# Mutating an antibody Fv against a polyhydroxyalkanoic acid system protein

The target is a polyhydroxyalkanoic acid system protein from Cellvibrionaceae, or possibly one domain of it. The site combines a helix end, strands and loops.

Target: MKEVRVRRQHQLGQQACLEIADKITDGLINRIGGSKSVDGNTIHYKHISGSKGELVATDSALEINVKLGLLVRSLGKTIEQEINEACDKHLG

Starting Fv: VH: EVQLVESGGGLVQPGGSLRLSCAASGYNIRFIIINWVRQAPGKGLEWVGWILQSLGFPTYAADFKRRFTFSLDTSKSTAYLQMNSLRAEDTAVYYCAKLNTEDEDEPSGFDVWGQGTLVTVSS VL: DIQLTQSPSSLSASVGDRVTITCSASQDIGTRLNWYQQKPGKAPKVLIYFASTLESGVPSRFSGSGSGTDFTLTISSLQPEDFATYYCQQIASPIFTFGQGTKVEIK

In silico complex, binder last:
């Protein structure tokens, strides 16, 4: 699995969604490391495994794409579960 | 400023076990990728495997998968290589090395190496 | 596993000579090939990342080239301190491999 895609709908609006995406990303960095940068309503995430993520906040959805690094492509389902758990925690 | 120091090598009989240590300084070992590489006397480099503890996922070269186990102790900033069922052909200098990931979106090469620890497997 | 074959296995050269070492991969690895230098009794040191990018502090007489399956390390003017064994390494898969090495001896 080279890529993990998750889309979660919400009724919070873009700014609230972006704040949640930022919290999700900070929690991930604290737990497994990595770095982020924010570009408008998109948060870019990089991990030392070579994995890259984008969290796009819209008025009605949080869209998360993770392109898995070479070293961790076998962990795709595990990473998808972690992302969904984080979304459940912060979006409900 | 990252340094790696191997220890725990020595003389062991065939069939025996030995645990090597790789002490890291200047980094949180939980967030770096440690590789083990060995070199038999007069021979080339042979990759043994890597571990990244924060993902809980070690990877081993096929020849070592059943006999060698990687682990970490983050409180001691130390990686371990547990070697079991040792054979004469396991005689080698064992290195630990850090995979460089800081300047690229993808892993590049082994930028920090320890000085190695000698394991001799002999009757 | 991806196999790397270096050529030659050893060579002797004089100070000032141009030295060329090759590394052939068993499959296309793009540019995901590194070169290391190892002096007797020492740990290896990385010279080149991604086929052609020099590590900081490596003398400019070292250069790398190639992509796909065929790669070259060149020392443009051999110096006494370049007496060493050189290894290529691929990182195109989660299972890393090294070439068998090329020993460079100074005449």
């Amino acid at each position: 699995m080279k890529e993990v895609r998750v889309r979660r709908q919400h009724q919070l609006g873009q700014q609230a969604c972006l704040e949640i995406a930022d919290k999700i990303t900070d929690g991930l960095i604290n737990r497994i490391g990595g770095s982020k940068s924010v570009d408008g309503n998109t948060i870019h995430y990089k991990h030392i495994s070579g994995s890259k993520g984008e969290l796009v906040a819209t008025d009605s959805a949080l869209e998360i794409n993770v392109k898995l690094g070479l070293l961790v492509r076998s962990l795709g389902k595990t990473i998808e579960q972690e992302i969904n758990e984080a979304c459940d925690k912060h979006l409900g | 400023e990252v340094q790696l120091v191997e220890s725990g090598g020595g003389l062991v009989q065939p069939g025996g076990s030995l645990r090597l240590s790789c002490a890291a300084s200047g980094y949180n070992i939980r967030f770096i990728i440690i590789n083990w590489v060995r070199q038999a006397p007069g021979k080339g480099l042979e990759w043994v495997g890597w571990i990244l503890q924060s993902l809980g996922f070690p990877t081993y070269a096929a020849d070592f998968k059943r006999r060698f186990t990687f682990s970490l102790d983050t409180s001691k900033s130390t990686a371990y290589l547990q070697m079991n069922s040792l054979r004469a052909e396991d005689t080698a200098v064992y290195y630990c090395a850090k995979l460089n990931t800081e300047d690229e979106d993808e892993p590049s090469g082994f930028d920090v190496w320890g000085q190695g620890t000698l394991v001799t497997v002999s009757s | 596993d991806i196999q790397l074959t270096q050529s030659p296995s050893s060579l002797s050269a004089s100070v000032g000579d141009r030295v060329t070492i090759t590394c052939s991969a068993s499959q296309d690895i793009g540019t995901r090939l590194n070169w290391y230098q190892q002096k007797p009794g020492k740990a290896p040191k990385v010279l080149i990342y991604f086929a052609s990018t020099l590590e900081s502090g490596v003398p400019s007489r070292f250069s790398g080239s190639g992509s796909g399956t065929d790669f070259t390390l060149t020392i443009s003017s051999l110096q006494p301190e370049d007496f060493a064994t050189y290894y290529c390494q691929q990182i195109a898969s989660p299972i890393f491999t090294f070439g068998q090495g090329t020993k460079v001896e100074i005449k």

Binder residues carry H: or L: for the heavy or light chain, numbered sequentially along each, and target residues have no prefix. The site takes in the helix end at R31 and I32, the strands and loop from K46 to K52, and a hydrophobic loop bearing L70, L71, V72 and L75.

None of these binders has been made or tested; all structures and outcomes are computed. Each mutant is compared with the template, the best design so far.

## H:L55N and H:D105E

Predicted affinity decreases with H:L55N and H:D105E. In the template, H:L55 rests against H47 and V72, while H:D105 forms salt bridges with K46 and K52. The mutant cannot be placed reliably, so any cost of making the leucine polar or lengthening the acid is conjecture.

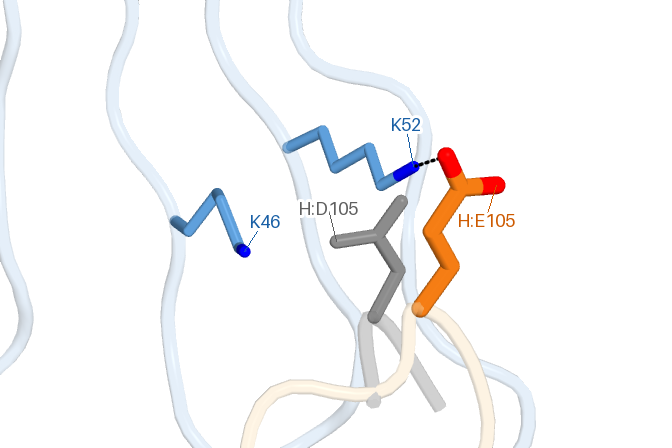
H:D105E beside K46 and K52, with the old side chain gray, the new one orange and target residues blue. In every panel, a dashed line is a polar contact in that particular model; the discussion ignores those that don't recur across predictions.

## H:R30Y and H:F57W

H:R30Y with H:F57W leaves predicted affinity about level. The tyrosine gives up arginine's hydrogen bond to the R31 backbone, tryptophan keeps the L75 contact, and H:I33 now meets I48. Either the hydrogen bond matters little or the other changes offset its loss. The template stays.

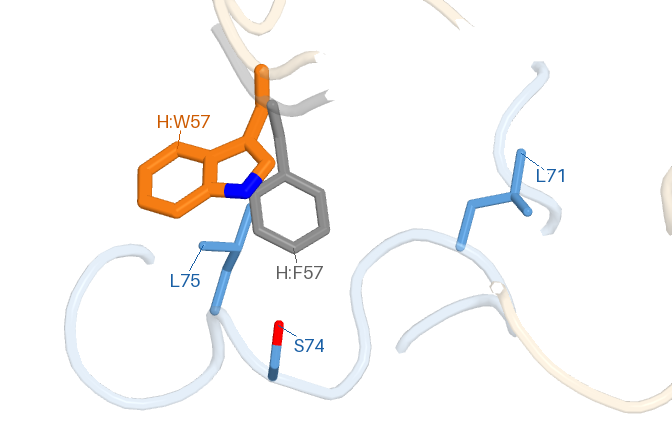
H:F57W with L71, S74 and L75.

## H:L99I, H:D105Y and L:A92V

Together, H:L99I, H:D105Y and L:A92V are computed to be unfavorable. H:L99 and L:A92 only graze L71 and L70, respectively, whereas H:D105 holds salt bridges that tyrosine cannot make. With no dependable model of the complex, the cause remains open.

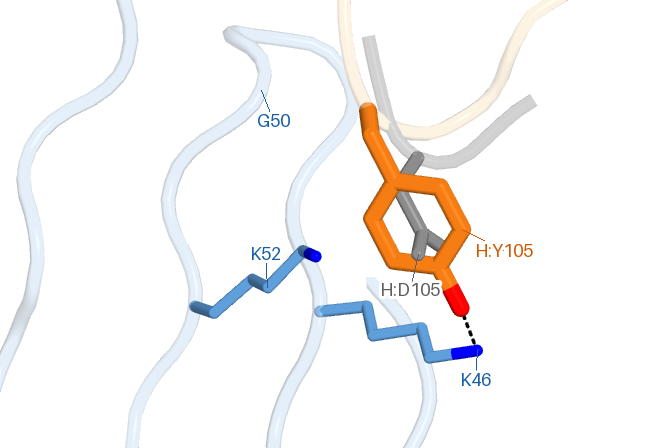
H:D105Y with K46, G50 and K52.

## H:S54G and H:D105G

Predicted affinity hardly moves with H:S54G and H:D105G, and the template is kept. H:G54 loosens the contact with I32, and H:P107 leaves S49. H:G105 trades the lysine salt bridges for a main-chain hydrogen bond with G50, suggesting that this charge pairing is replaceable.

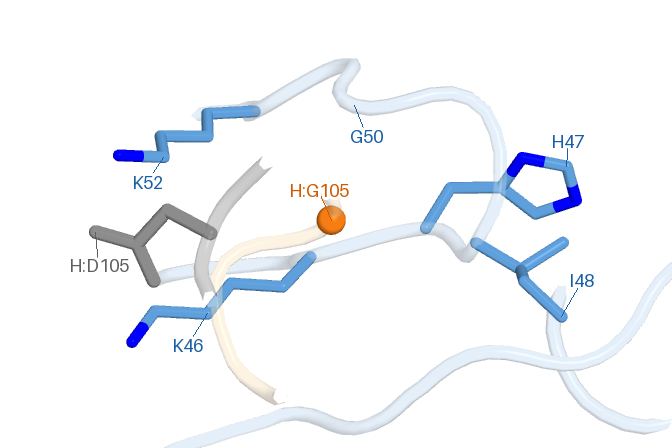
H:D105G with K46, H47, I48, G50 and K52.

## H:E104G and L:R32Y

Predicted affinity increases with H:E104G and L:R32Y, and this mutant becomes the template. Neither old residue has a steady target contact. Now H:G104 makes a backbone-to-backbone hydrogen bond with H47, and L:Y32 lies against L70, a suitable partner for an aromatic ring.

H:D103 also settles against K46 and H47 and hydrogen-bonds to S35, while H:D105 loses its K52 salt bridge and H:P107 leaves S49 and L71. Glycine's flexibility may let CDR-H3 fit along the strand, but the two mutations cannot be credited separately.

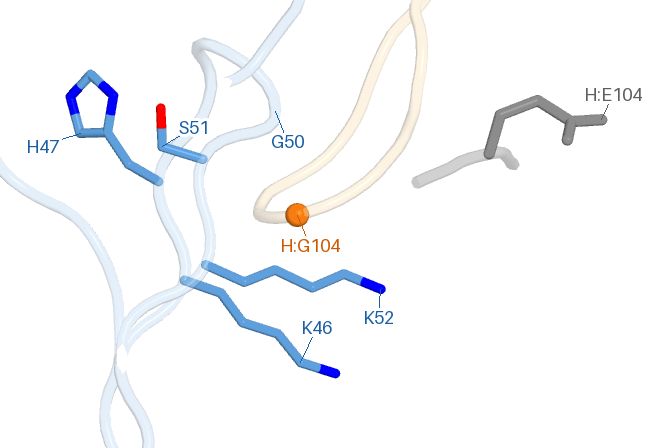
H:E104G with K46, H47 and G50 to K52, the old binder laid onto the new pose.

## H:D103H and L:Y32F

The mutant with H:D103H and L:Y32F is less likely to bind, by the model. Phenylalanine retains L70, but histidine loses aspartate's contacts with G34, K46 and H47 and its hydrogen bonds to S35 and the I48 backbone. The H:G104 bond to H47 goes too, although H:D105 regains K52 and H:P107 regains L71. Loss of the small hydrogen-bond acceptor looks the likelier cause.

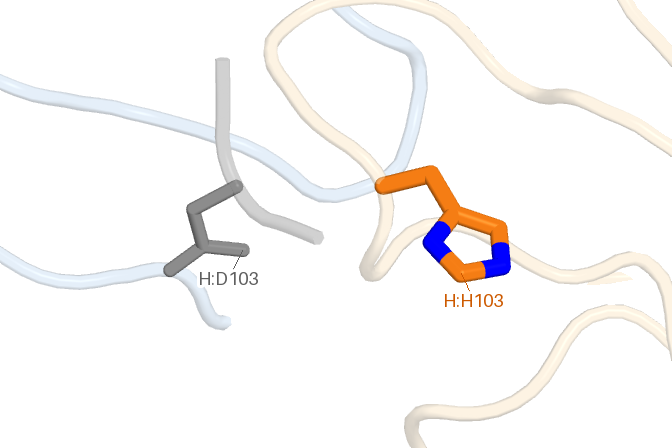
H:D103H, with the old binder laid onto the new pose.

## H:S54A and H:L55H

With H:S54A and H:L55H, predicted affinity is lower. Alanine lacks the hydroxyl that bonds to the I32 backbone and makes no lasting contact. Histidine gives up leucine's packing against H47 and merely brushes R31 and I32. Both changes plausibly loosen the tip of CDR-H2.

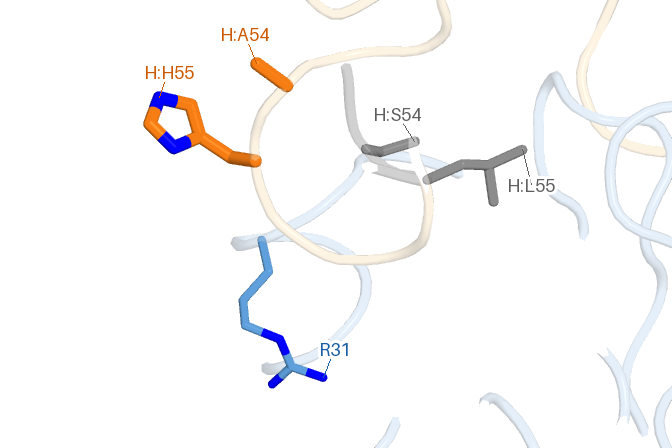
H:S54A and H:L55H with R31, the old binder laid onto the new pose.

## H:G56S and H:F57H

H:G56S with H:F57H is computed to be roughly neutral and is not retained. Position H:56 stays off the target, and histidine only skims L75, where phenylalanine packs. H:L55 shifts from H47 to V72, and H:S54 loses its bond to I32, which therefore seems dispensable.

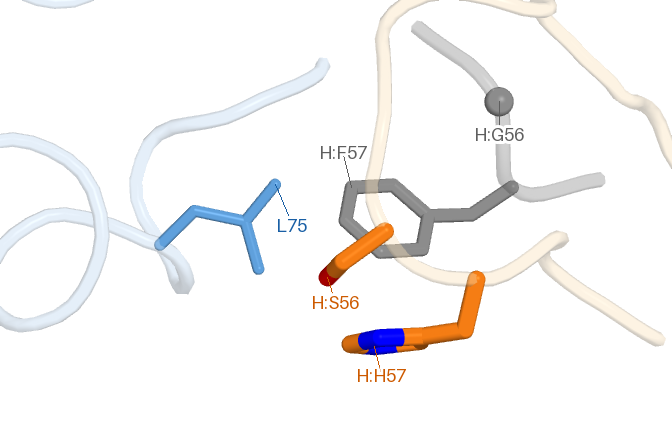
H:F57H and H:G56S with L75.

## H:F31I and H:P107S

The pairing of H:F31I and H:P107S is inferior by the score. In the template, H:F31 covers G33, while H:P107 lightly touches L70. A flat ring may suit the backbone exposed at a glycine, and proline may brace CDR-H3, but the mutant yields no trustworthy pose to check either idea.

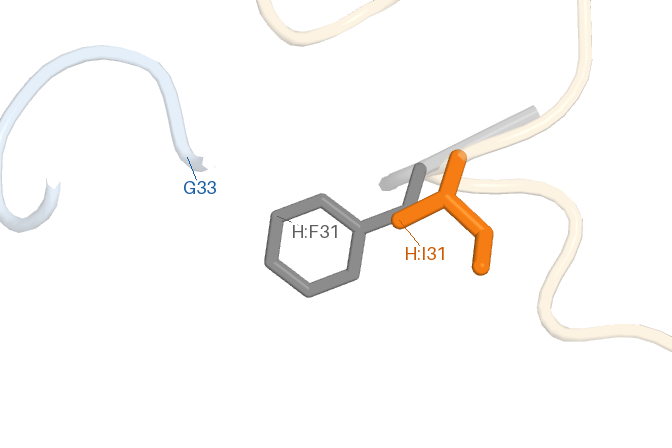
H:F31I beside G33.

## H:N100R, H:T101S and L:I91T

The combination of H:N100R, H:T101S and L:I91T is superior by the score and becomes the template. The mutated residues' own contacts do not explain this: H:100 remains unengaged, serine meets I48 as threonine does, and L:91 loses a faint touch on L70. The benefit may be indirect, since H:E106 now lies against G69 and hydrogen-bonds to the L70 backbone, and H:L55 gains I32.

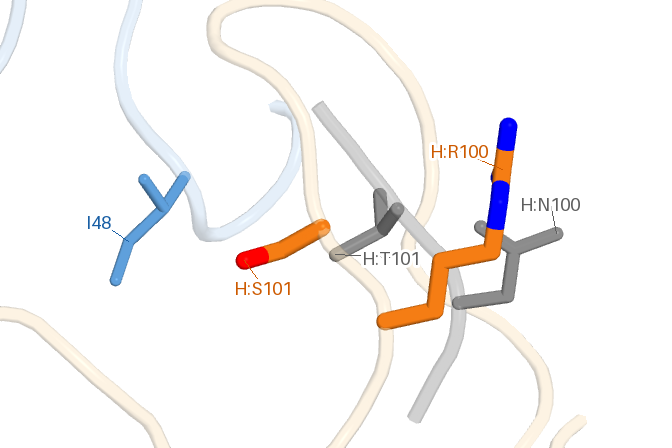
H:T101S and H:N100R with I48.

## H:I32M and H:F57H

H:I32M and H:F57H bring no clear change in predicted affinity, so the template stands. Methionine remains at the fringe of I48, like isoleucine. Histidine takes over phenylalanine's packing against L75, which apparently accepts a more polar ring.

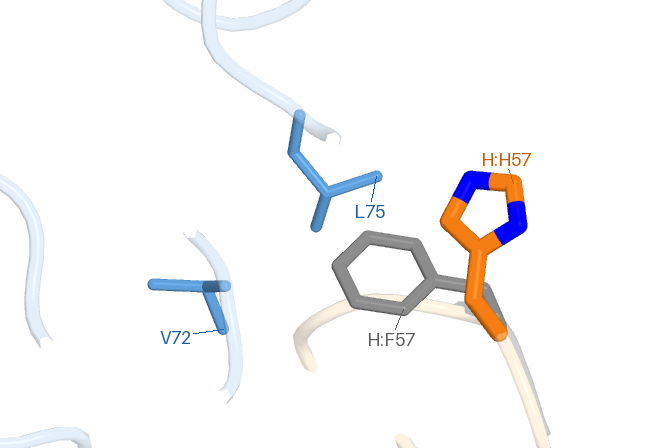
H:F57H with V72 and L75.

## H:F31S, H:F57V and H:P107W

Predicted affinity decreases sharply with H:F31S, H:F57V and H:P107W. The original residues span the site: H:F31 on I32 and G33, H:F57 on L75, and H:P107 on S49 and L71 in this template. Removing two aromatic rings and putting a bulky one in proline's place could both strip and crowd the interface, though no convincing pose emerges to show it.

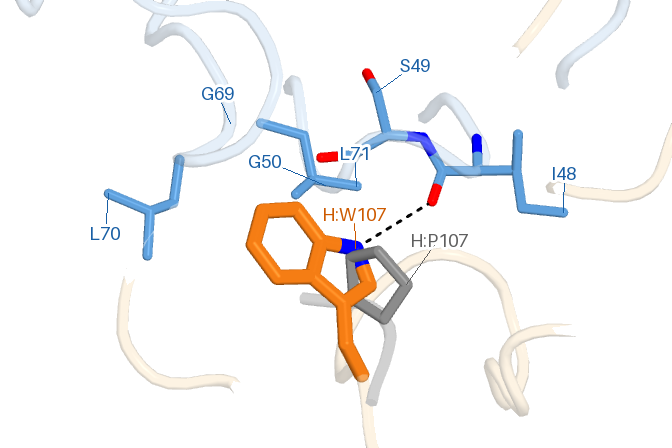
H:P107W with I48 to G50 and G69 to L71.

## H:L99G, H:D103R and L:S93Y

By the model, H:L99G, H:D103R and L:S93Y make the Fv far less likely to bind. H:L99 and L:S93 are marginal neighbors of L71, but H:D103 hydrogen-bonds to S35 and I48. A long cation beside K46 is probably a poor substitute, and glycine at H:99 may slacken the loop. The mutant's placement is too uncertain to tell.

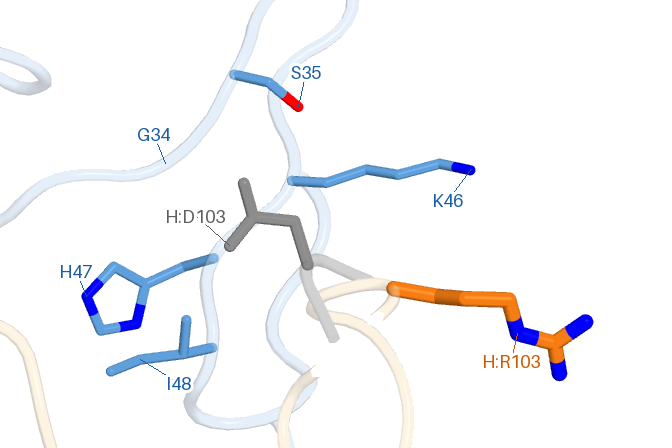
H:D103R with G34, S35 and K46 to I48.

## H:I32M and L:F96P

H:I32M with L:F96P is computed to be unfavorable. Methionine loses a slight touch on I48, which H:I33 now contacts, and proline loses phenylalanine's packing against L71. Since H:I32M is tolerated alongside H:F57H, suspicion falls on the missing hydrophobic cover for L71.

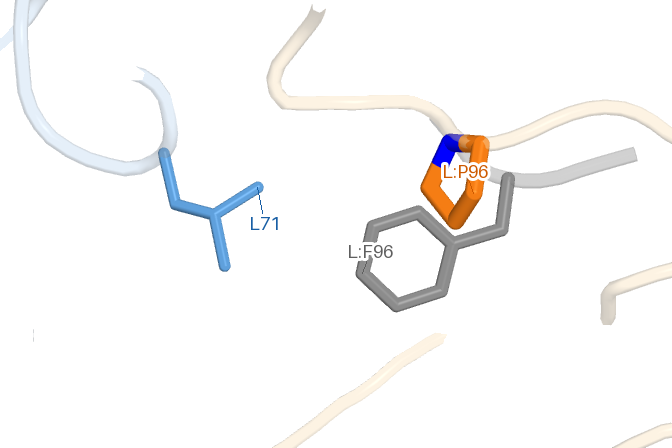
L:F96P beside L71.

## H:F57M, H:D103A and H:E106L

Predicted affinity is lower with H:F57M, H:D103A and H:E106L. Methionine keeps L75 and adds V72, and H:I33 gains I48. However, alanine loses every H:D103 contact, and the H:G104 bond to H47 again disappears. Leucine gives up glutamate's hold on G69 and L70, hydrogen bond included, and just grazes G50. These polar losses probably outweigh the added packing.

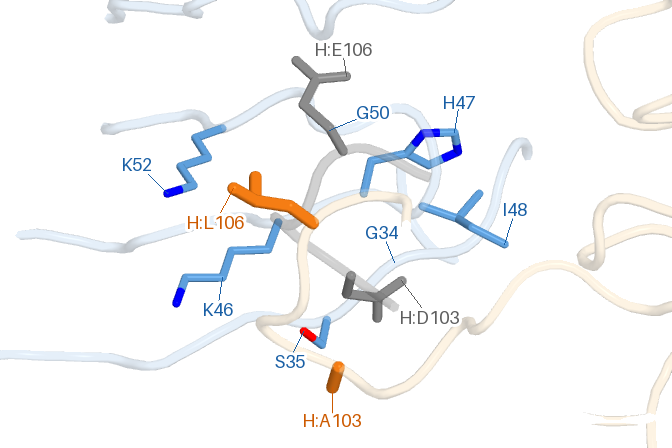
H:D103A and H:E106L with G34, S35, K46 to I48, G50 and K52.

## H:G56S and H:F57H on the current template

Here H:G56S and H:F57H again leave predicted affinity essentially unchanged, and neither is kept. Serine finds no steady partner, histidine this time preserves the packing against L75, and H:L55 slips off I32.

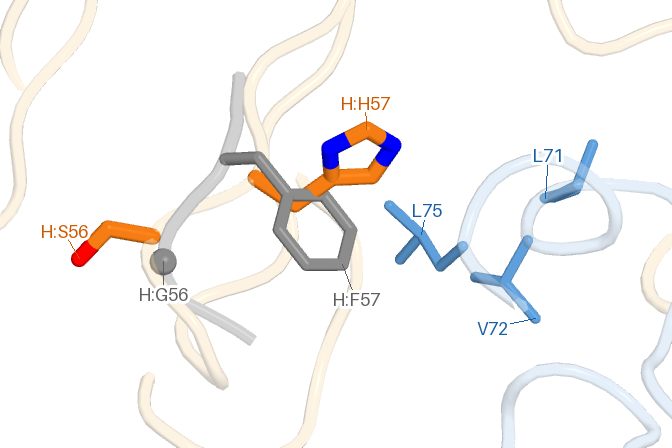
H:F57H and H:G56S with L71, V72 and L75.

## H:P58T and H:D105E

Predicted affinity is higher with H:P58T and H:D105E, and both are carried forward. Position H:58 has no steady contact either way, and both acids only skim I48, S49 and G50. H:F57 gains V72, while H:D103 loses its bond to the I48 backbone. Replacing proline may let the neighboring ring settle, but the contacts offer no firm explanation. H:D105E also appears in the unfavorable pair with H:L55N, so its partner or the template seems to matter.

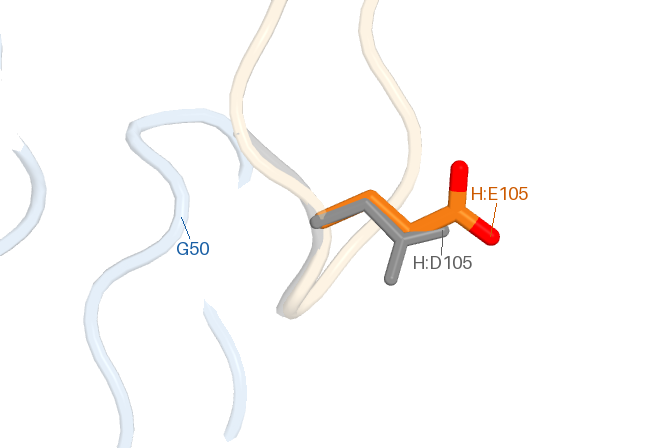
H:D105E beside G50.

## What the target wants from a binder

The best design carries H:P58T, H:N100R, H:T101S, H:E104G, H:D105E, L:R32Y and L:I91T. Its predicted affinity is far higher than the starting Fv's, and its interface is modelled with confidence.

Final Fv: VH: EVQLVESGGGLVQPGGSLRLSCAASGYNIRFIIINWVRQAPGKGLEWVGWILQSLGFTTYAADFKRRFTFSLDTSKSTAYLQMNSLRAEDTAVYYCAKLRSEDGEEPSGFDVWGQGTLVTVSS VL: DIQLTQSPSSLSASVGDRVTITCSASQDIGTYLNWYQQKPGKAPKVLIYFASTLESGVPSRFSGSGSGTDFTLTISSLQPEDFATYYCQQTASPIFTFGQGTKVEIK

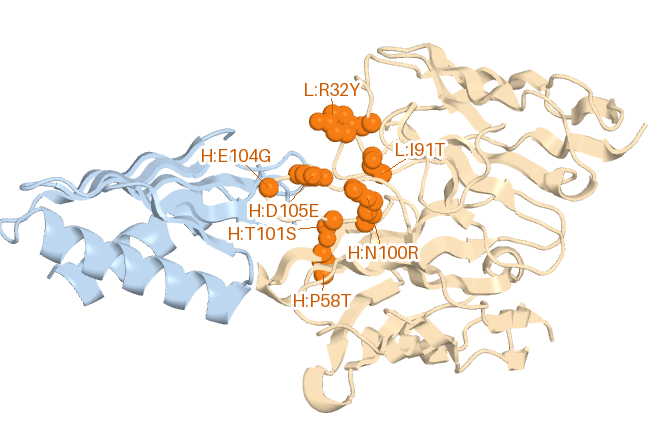
The final complex, with the target pale blue, the binder pale orange and side chains that differ from the start as orange spheres.

The predictions favor a CDR-H3 held by hydrogen bonds: a short acid at H:103 for S35, glycine at H:104 against the H47 backbone, and glutamate at H:106 for the L70 backbone. The starting salt bridges from H:105 appear unnecessary.

Around this polar center they favor hydrophobic cover. H:F31 lies over I32 and G33, H:L52 joins the small H:S101 at I48, and H:L55 reaches I32, H47 and L75. An aromatic ring at L:32 meets L70, while H:W50, H:P107, L:P94 and L:F96 surround L71. Position H:57 is more permissive, with phenylalanine, tryptophan and histidine all tolerated against L75.

The predictions argue against replacing H:D103, putting polar residues at H:55, removing the aromatic rings at H:31 or L:96, and exchanging H:P107. Every mutant combines mutations, so each of these single-position preferences remains an inference.